Designing a minibinder for a Deinococcus DUF7669 protein

How do you grip a surface that offers little grease? The target is a DUF7669 domain-containing protein from Deinococcus, and this site mixes long, positively charged arginines with small polar side chains, stretches of loop and a few hydrophobic groups. A binder must compete with water for much of it.

Target sequence: MTCRDDILAVARELSAAHPSGTFSVQGVLEVLRARQTPYSDADIRRHISTFMCANAVGSHAAQFQDLERVSRGLYKLL

Starting 76-residue minibinder: QSIEDFLRENKDKLPEYRRAAEKMFAFFEGRPYTEEVAKEFLRVAENDPELSSLLDKLKDYSIAEIEDELGDFFNQ

Co-folded model of the target and the binder:
Amino acid sequence: MTCRDDILAVARELSAAHPSGTFSVQGVLEVLRARQTPYSDADIRRHISTFMCANAVGSHAAQFQDLERVSRGLYKLL
Amino acid sequence: QSIEDFLRENKDKLPEYRRAAEKMFAFFEGRPYTEEVAKEFLRVAENDPELSSLLDKLKDYSIAEIEDELGDFFNQ
């Protein structure tokens, strides 16, 4: 499927497992690596921090309203 | 080119870039991350030569991407 679809699936799993309902970029990278994702770390990071992040600031901000950044490396599902 | 590639290609400037990154980390410490806070950071950075120098080099990236990747690079 798409990189976005893979990220959302992992984010739902990690968020459900954590009392705060958040997930980390590193957590997503580790899970997708273990699942032998065809996407690079750089692609995954950019999807999380920019394309899918509703509160992204700067060049080429969000294409999707999937995620909200809480702090450095830490996100939650919208 | 990724932010990691940029940093690896500029090893002679890494001490300066680490100082800039630490200022960025300190700015966001204890603040809820919002669009307003990130825009305020950009204003503050305009008046800091080390921050402005690094951000000009990384102007094609979002603030989120920059802080996340600098954190990964310098705090691994």
């Amino acid at each position: 499927m798409t990189c976005r679809d893979d990220i959302l699936a992992v984010a739902r799993e990690l968020s459900a497992a954590h009392p705060s309902g958040t997930f980390s970029v590193q957590g997503v990278l580790e899970v997708l690596r273990a699942r032998q994702t065809p996407y690079s770390d750089a692609d995954i990071r950019r999807h999380i921090s920019t394309f899918m992040c509703a509160n992204a600031v700067g060049s080429h901000a969000a294409q999707f309203q999937d995620l909200e950044r809480v702090s450095r490396g830490l996100y939650k599902l919208l | 080119q990724s932010i990691e590639d940029f940093l690896r290609e500029n090893k002679d400037k890494l001490p300066e870039y680490r100082r800039a990154a630490e200022k960025m980390f300190a700015f966001f410490e204890g603040r809820p991350y919002t669009e307003e806070v990130a825009k305020e950071f950009l204003r503050v950075a305009e008046n800091d030569p080390e921050l402005s120098s690094l951000l000009d080099k990384l102007k094609d990236y979002s603030i989120a991407e920059i802080e996340d990747e600098l954190g990964d690079f310098f705090n691994q």

Every structure here is a computed model, and every verdict on binding is a prediction drawn from it, not a measurement. Each mutant is made from the best design so far and compared with it, and substitutions carry forward only where stated. Residues belong to the binder unless marked as the target's.

Mutant 1. Problem: What does E35L+D60K do, in helix 3 and a loop? Solution: Predicted binding is about the same. L35 only grazes target V57, which E35 rested against, while K60 gains backbone hydrogen bonds with target R46 and H60. Losses and gains may cancel.

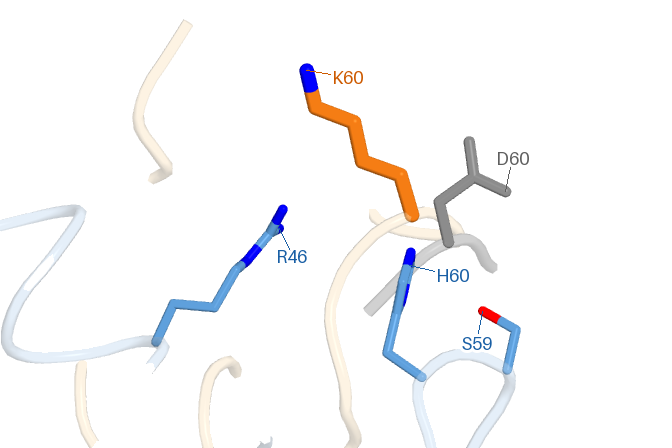
D60K near target R46, S59 and H60, with the old side chain gray, the new one orange and target residues blue. Here and below, any dashes link polar atoms that lie close in one sampled model; some don't hold up in repeat predictions, and the text doesn't count them.

Mutant 2. Problem: How does E29D+N47S fare, in a loop and helix 3? Solution: It ranks better and becomes the best design so far. Neither position steadily touches the target, before or after. Y33 gains a hydrogen bond to the backbone of target N55, so the benefit may be indirect, and neither substitution can be credited alone.

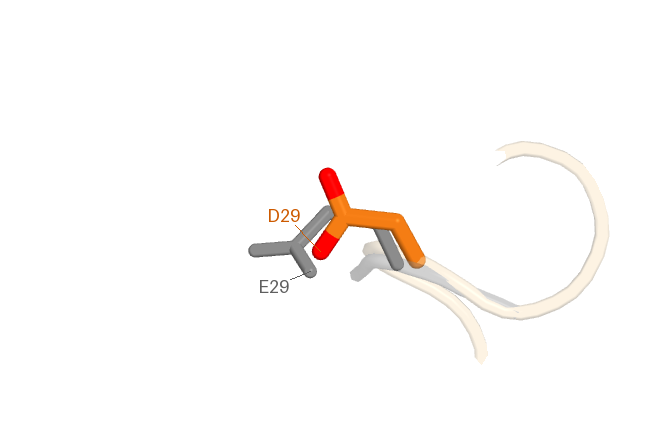
E29D, with no target residue close enough to draw.

Mutant 3. Problem: What happens with E67I, in helix 5? Solution: Predicted binding is far weaker. E67 forms a salt bridge with target R69 and lies against target R72. Uncharged isoleucine keeps neither contact and the binder shifts, suggesting that the charge pair helps position it.

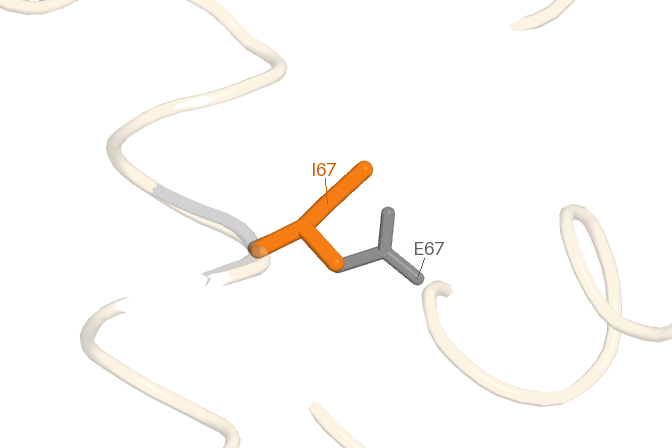
E67I, with the old binder laid onto the new pose.

Mutant 4. Problem: What about A64F+E67P, both in helix 5? Solution: This mutant ranks far worse, with no reliable bound arrangement. Phenylalanine may crowd target S49 and R69, where A64 nestles, while proline removes the salt-bridging acid and tends to disrupt helices.

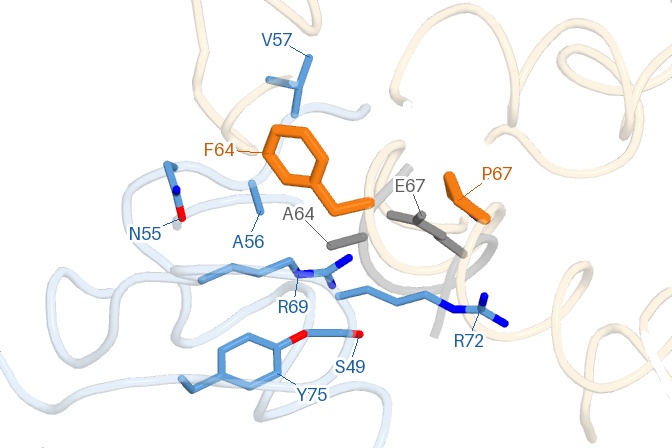
A64F+E67P near target S49, V57, R69 and R72.

Mutant 5. Problem: What does reversing a charge with E67R do? Solution: It is computed to be highly unfavorable. The binder cannot be placed with confidence, plausibly because a positive side chain now faces target R69 and R72 where an acid did before.

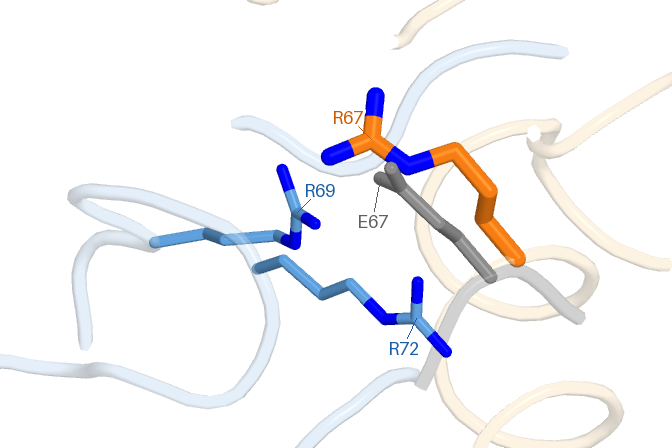
E67R beside target R69 and R72.

Mutant 6. Problem: How does helix 5 take D68N+E69Y? Solution: Predicted binding is much weaker, and the docking is uncertain. D68 pairs with target R69 and hydrogen-bonds to target Y75 and the backbone of target G73, while E69 leans on target R45. Losing the D68 charge is a likely cause, though tyrosine may contribute.

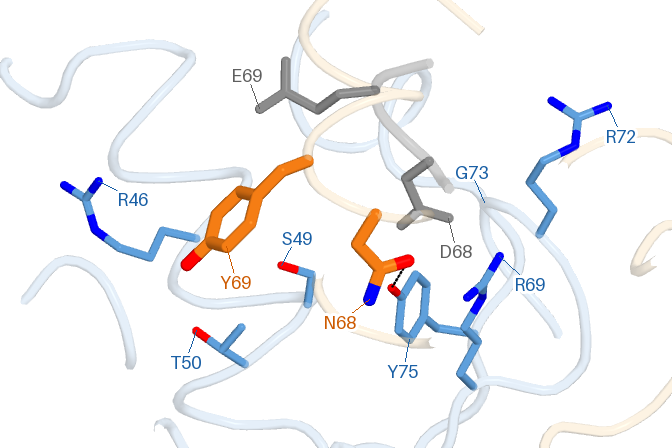
D68N+E69Y near target R46, R69, G73 and Y75.

Mutant 7. Problem: What follows from V37T+A64D, in helices 3 and 5? Solution: The pair ranks far worse. Position 37 has no steady target contact either way. D64 adds a hydrogen bond to the backbone of target V57, but I63 stops packing against that valine. Burying a charge in a tight space may cost more than the new bond repays.

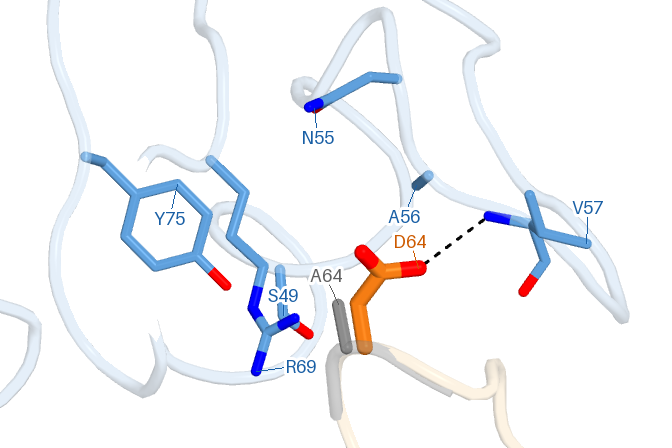
A64D among target S49, A56, V57 and R69.

Mutant 8. Problem: Where does A38V+E67V, in helices 3 and 5, land? Solution: It is predicted to weaken binding greatly, and no convincing complex emerges. A38, which meets target V57, grows bulkier, and position 67 loses the acid that pairs with target R69. Judging by E67I, that loss could suffice.

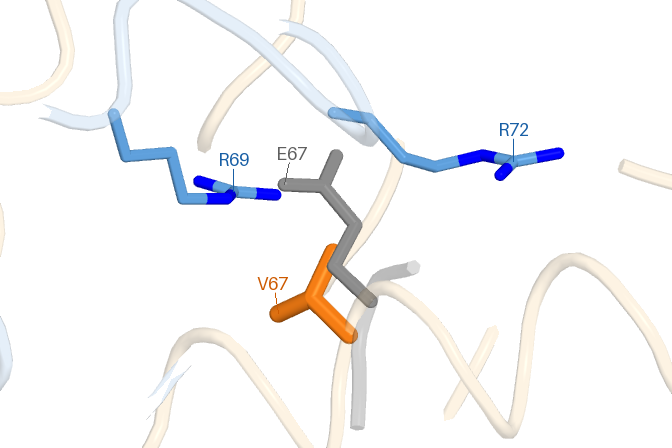
E67V beside target R69 and R72.

Mutant 9. Problem: What does the charge reversal E69R do in helix 5? Solution: The ranking is essentially unchanged. Like the glutamate, the new arginine lies against target R45, despite their matching charges. Charge seems to matter much less here than at position 67.

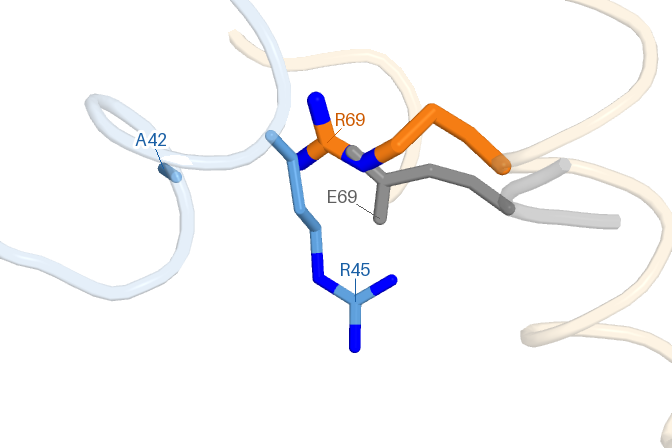
E69R near target A42 and R45.

Mutant 10. Problem: What is the effect of E65S, in helix 5? Solution: Predicted binding is weaker. Serine keeps a hydrogen bond to target T50 and adds one to target S49, but gives up the packing and salt bridge with target R46. D60 and Y61 also lose that arginine, so E65 may hold it in place for them.

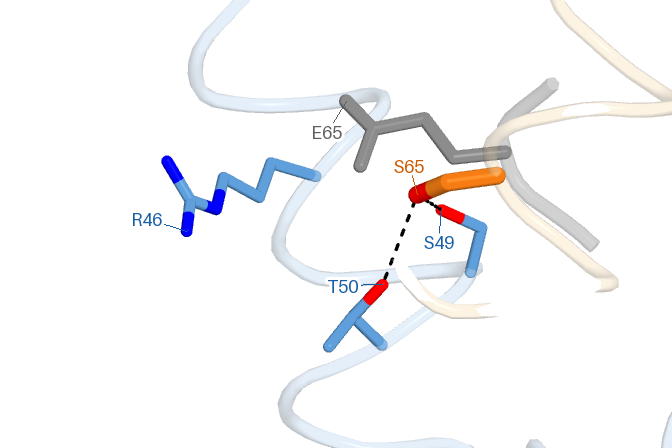
E65S with target R46, S49 and T50.

Mutant 11. Problem: How does D60Y+I63F, in a loop and helix 5, compare? Solution: It ranks worse. Position 60 loses its backbone hydrogen bond to target R46. F63 merely brushes target V57, where I63 had both packing and a backbone-to-backbone hydrogen bond. Either loss could be responsible.

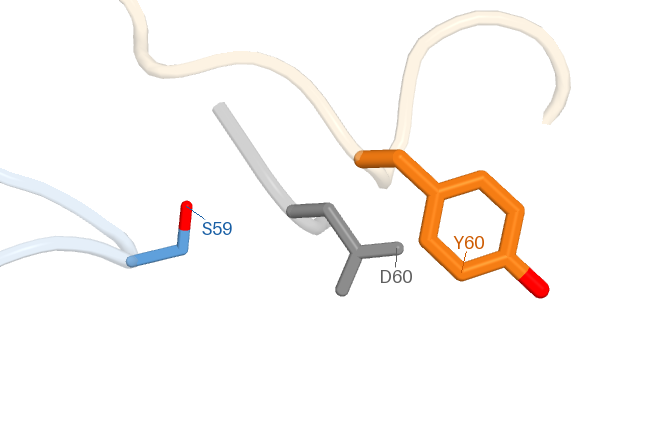
D60Y beside target S59.

Mutant 12. Problem: What does A64R do on its own? Solution: It is computed to be strongly unfavorable, leaving no dependable placement. Arginine is probably too long for alanine's spot against target S49 and R69, and the latter may also repel it.

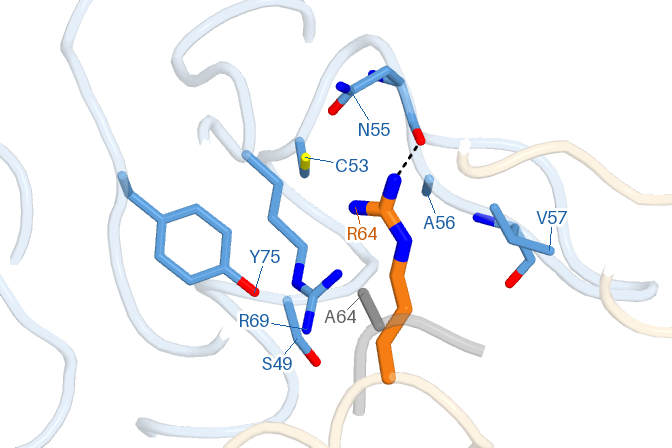
A64R among target S49, N55, V57, R69 and Y75.

Mutant 13. Problem: How does the loop before helix 5 respond to D60P? Solution: This mutant ranks far worse. A backbone hydrogen bond moves from target R46 to target H60, and Y33 loses its bond to target N55. These modest changes hardly explain so large a drop, though proline's rigidity may strain the loop.

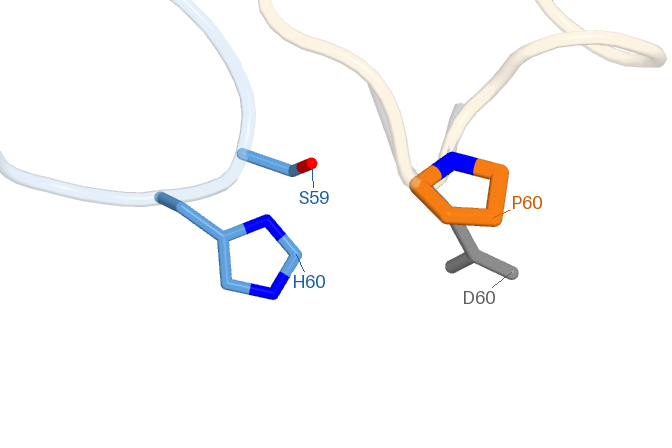
D60P near target S59 and H60.

Mutant 14. Problem: What comes of A64Y+E67P? Solution: Predicted binding is far weaker, with no trustworthy docked model. As in mutant 4, a large ring replaces the methyl group facing target S49, and proline replaces the partner of target R69. Their effects cannot be separated.

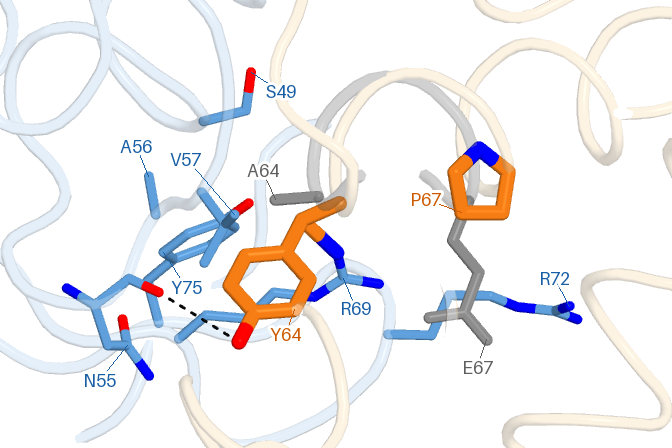
A64Y+E67P near target S49, V57, R69 and R72.

Mutant 15. Problem: What about N75Y, in the binder's tail? Solution: It is predicted to weaken binding. Both side chains only skim target R72, so local contacts offer no explanation. Elsewhere, Y33 loses its hydrogen bond to target N55.

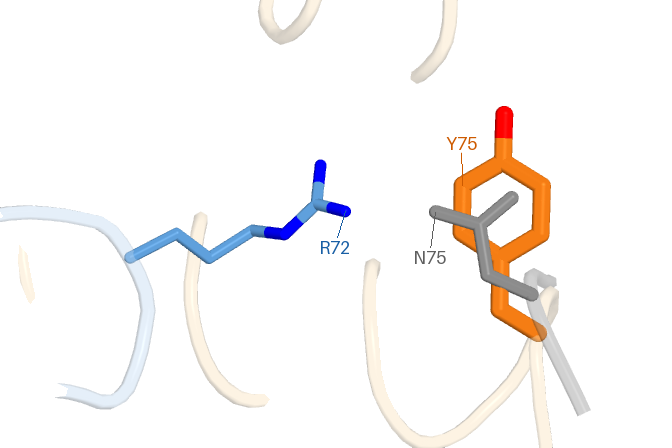
N75Y beside target R72.

Mutant 16. Problem: What happens when A64G removes a methyl group from helix 5? Solution: Predicted binding is stronger, making this the best design so far. Glycine gives up alanine's packing against target S49 and scarcely reaches target R69. However, Y33 now meets target V70, and D60 gains a backbone hydrogen bond with target S59, so less bulk may let the surfaces settle together. The Y33 bond to target N55 disappears here too, suggesting that it is dispensable.

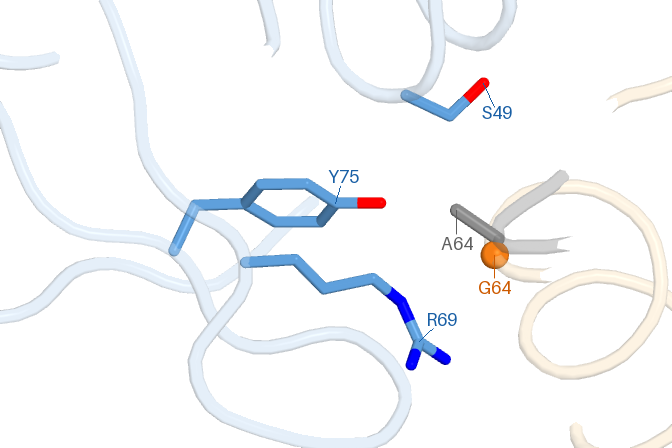
A64G near target S49, R69 and Y75.

Mutant 17. Problem: How does E69T fare in helix 5? Solution: It ranks better and is kept. In the best design so far, E69 packs against target R45 and forms a salt bridge with it, whereas threonine hardly reaches it. D72 gains packing against target Q26, which may help, but the contacts do not fully explain the improvement.

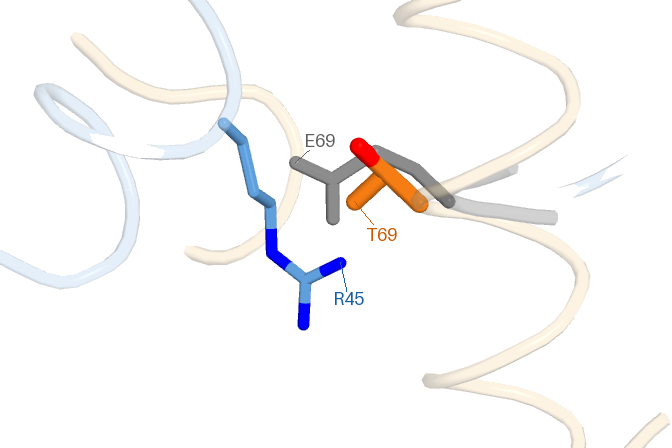
E69T beside target R45.

The best design overall carries E29D+N47S+A64G+E69T. It ranks far better than the start, and its interface is predicted with confidence.

Final sequence: QSIEDFLRENKDKLPEYRRAAEKMFAFFDGRPYTEEVAKEFLRVAESDPELSSLLDKLKDYSIGEIEDTLGDFFNQ

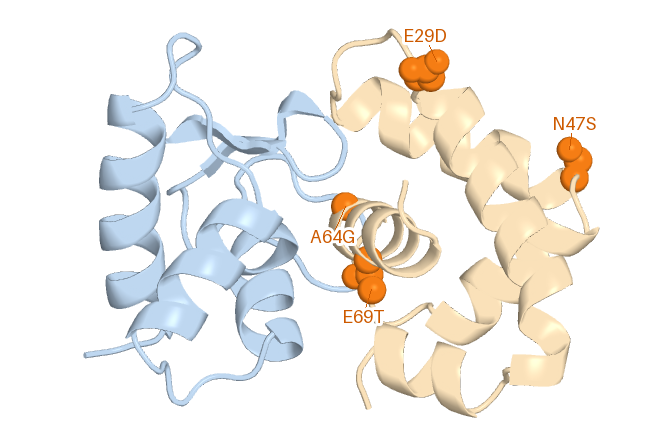
The final complex, with the target pale blue, the binder pale orange and side chains that differ from the start as orange spheres.

What does this target want from a binder? The predictions favor acids on helix 5, placed to meet its arginines: E65 for target R46, and E67 and D68 for target R69. Single substitutions support E65 and E67, while D68 is changed only in a pair. E4 and D72 form salt bridges with target R45 in the final model, though neither is tested. Not every salt bridge earns its place, since threonine outranks glutamate at position 69.

Around those charges, the favored design keeps I63 against target V57, with a backbone hydrogen bond and support from E35 and A38. S62 hydrogen-bonds to target T50, and the rings of F25, Y33 and Y61 lie against target R72, R69 and R46, respectively. Position 64 does best when tiny, with glycine ahead of alanine.

The predictions argue against bulk or charge at 64, a hydrophobic or positive side chain at 67, serine at 65, proline at 60 and tyrosine at 75.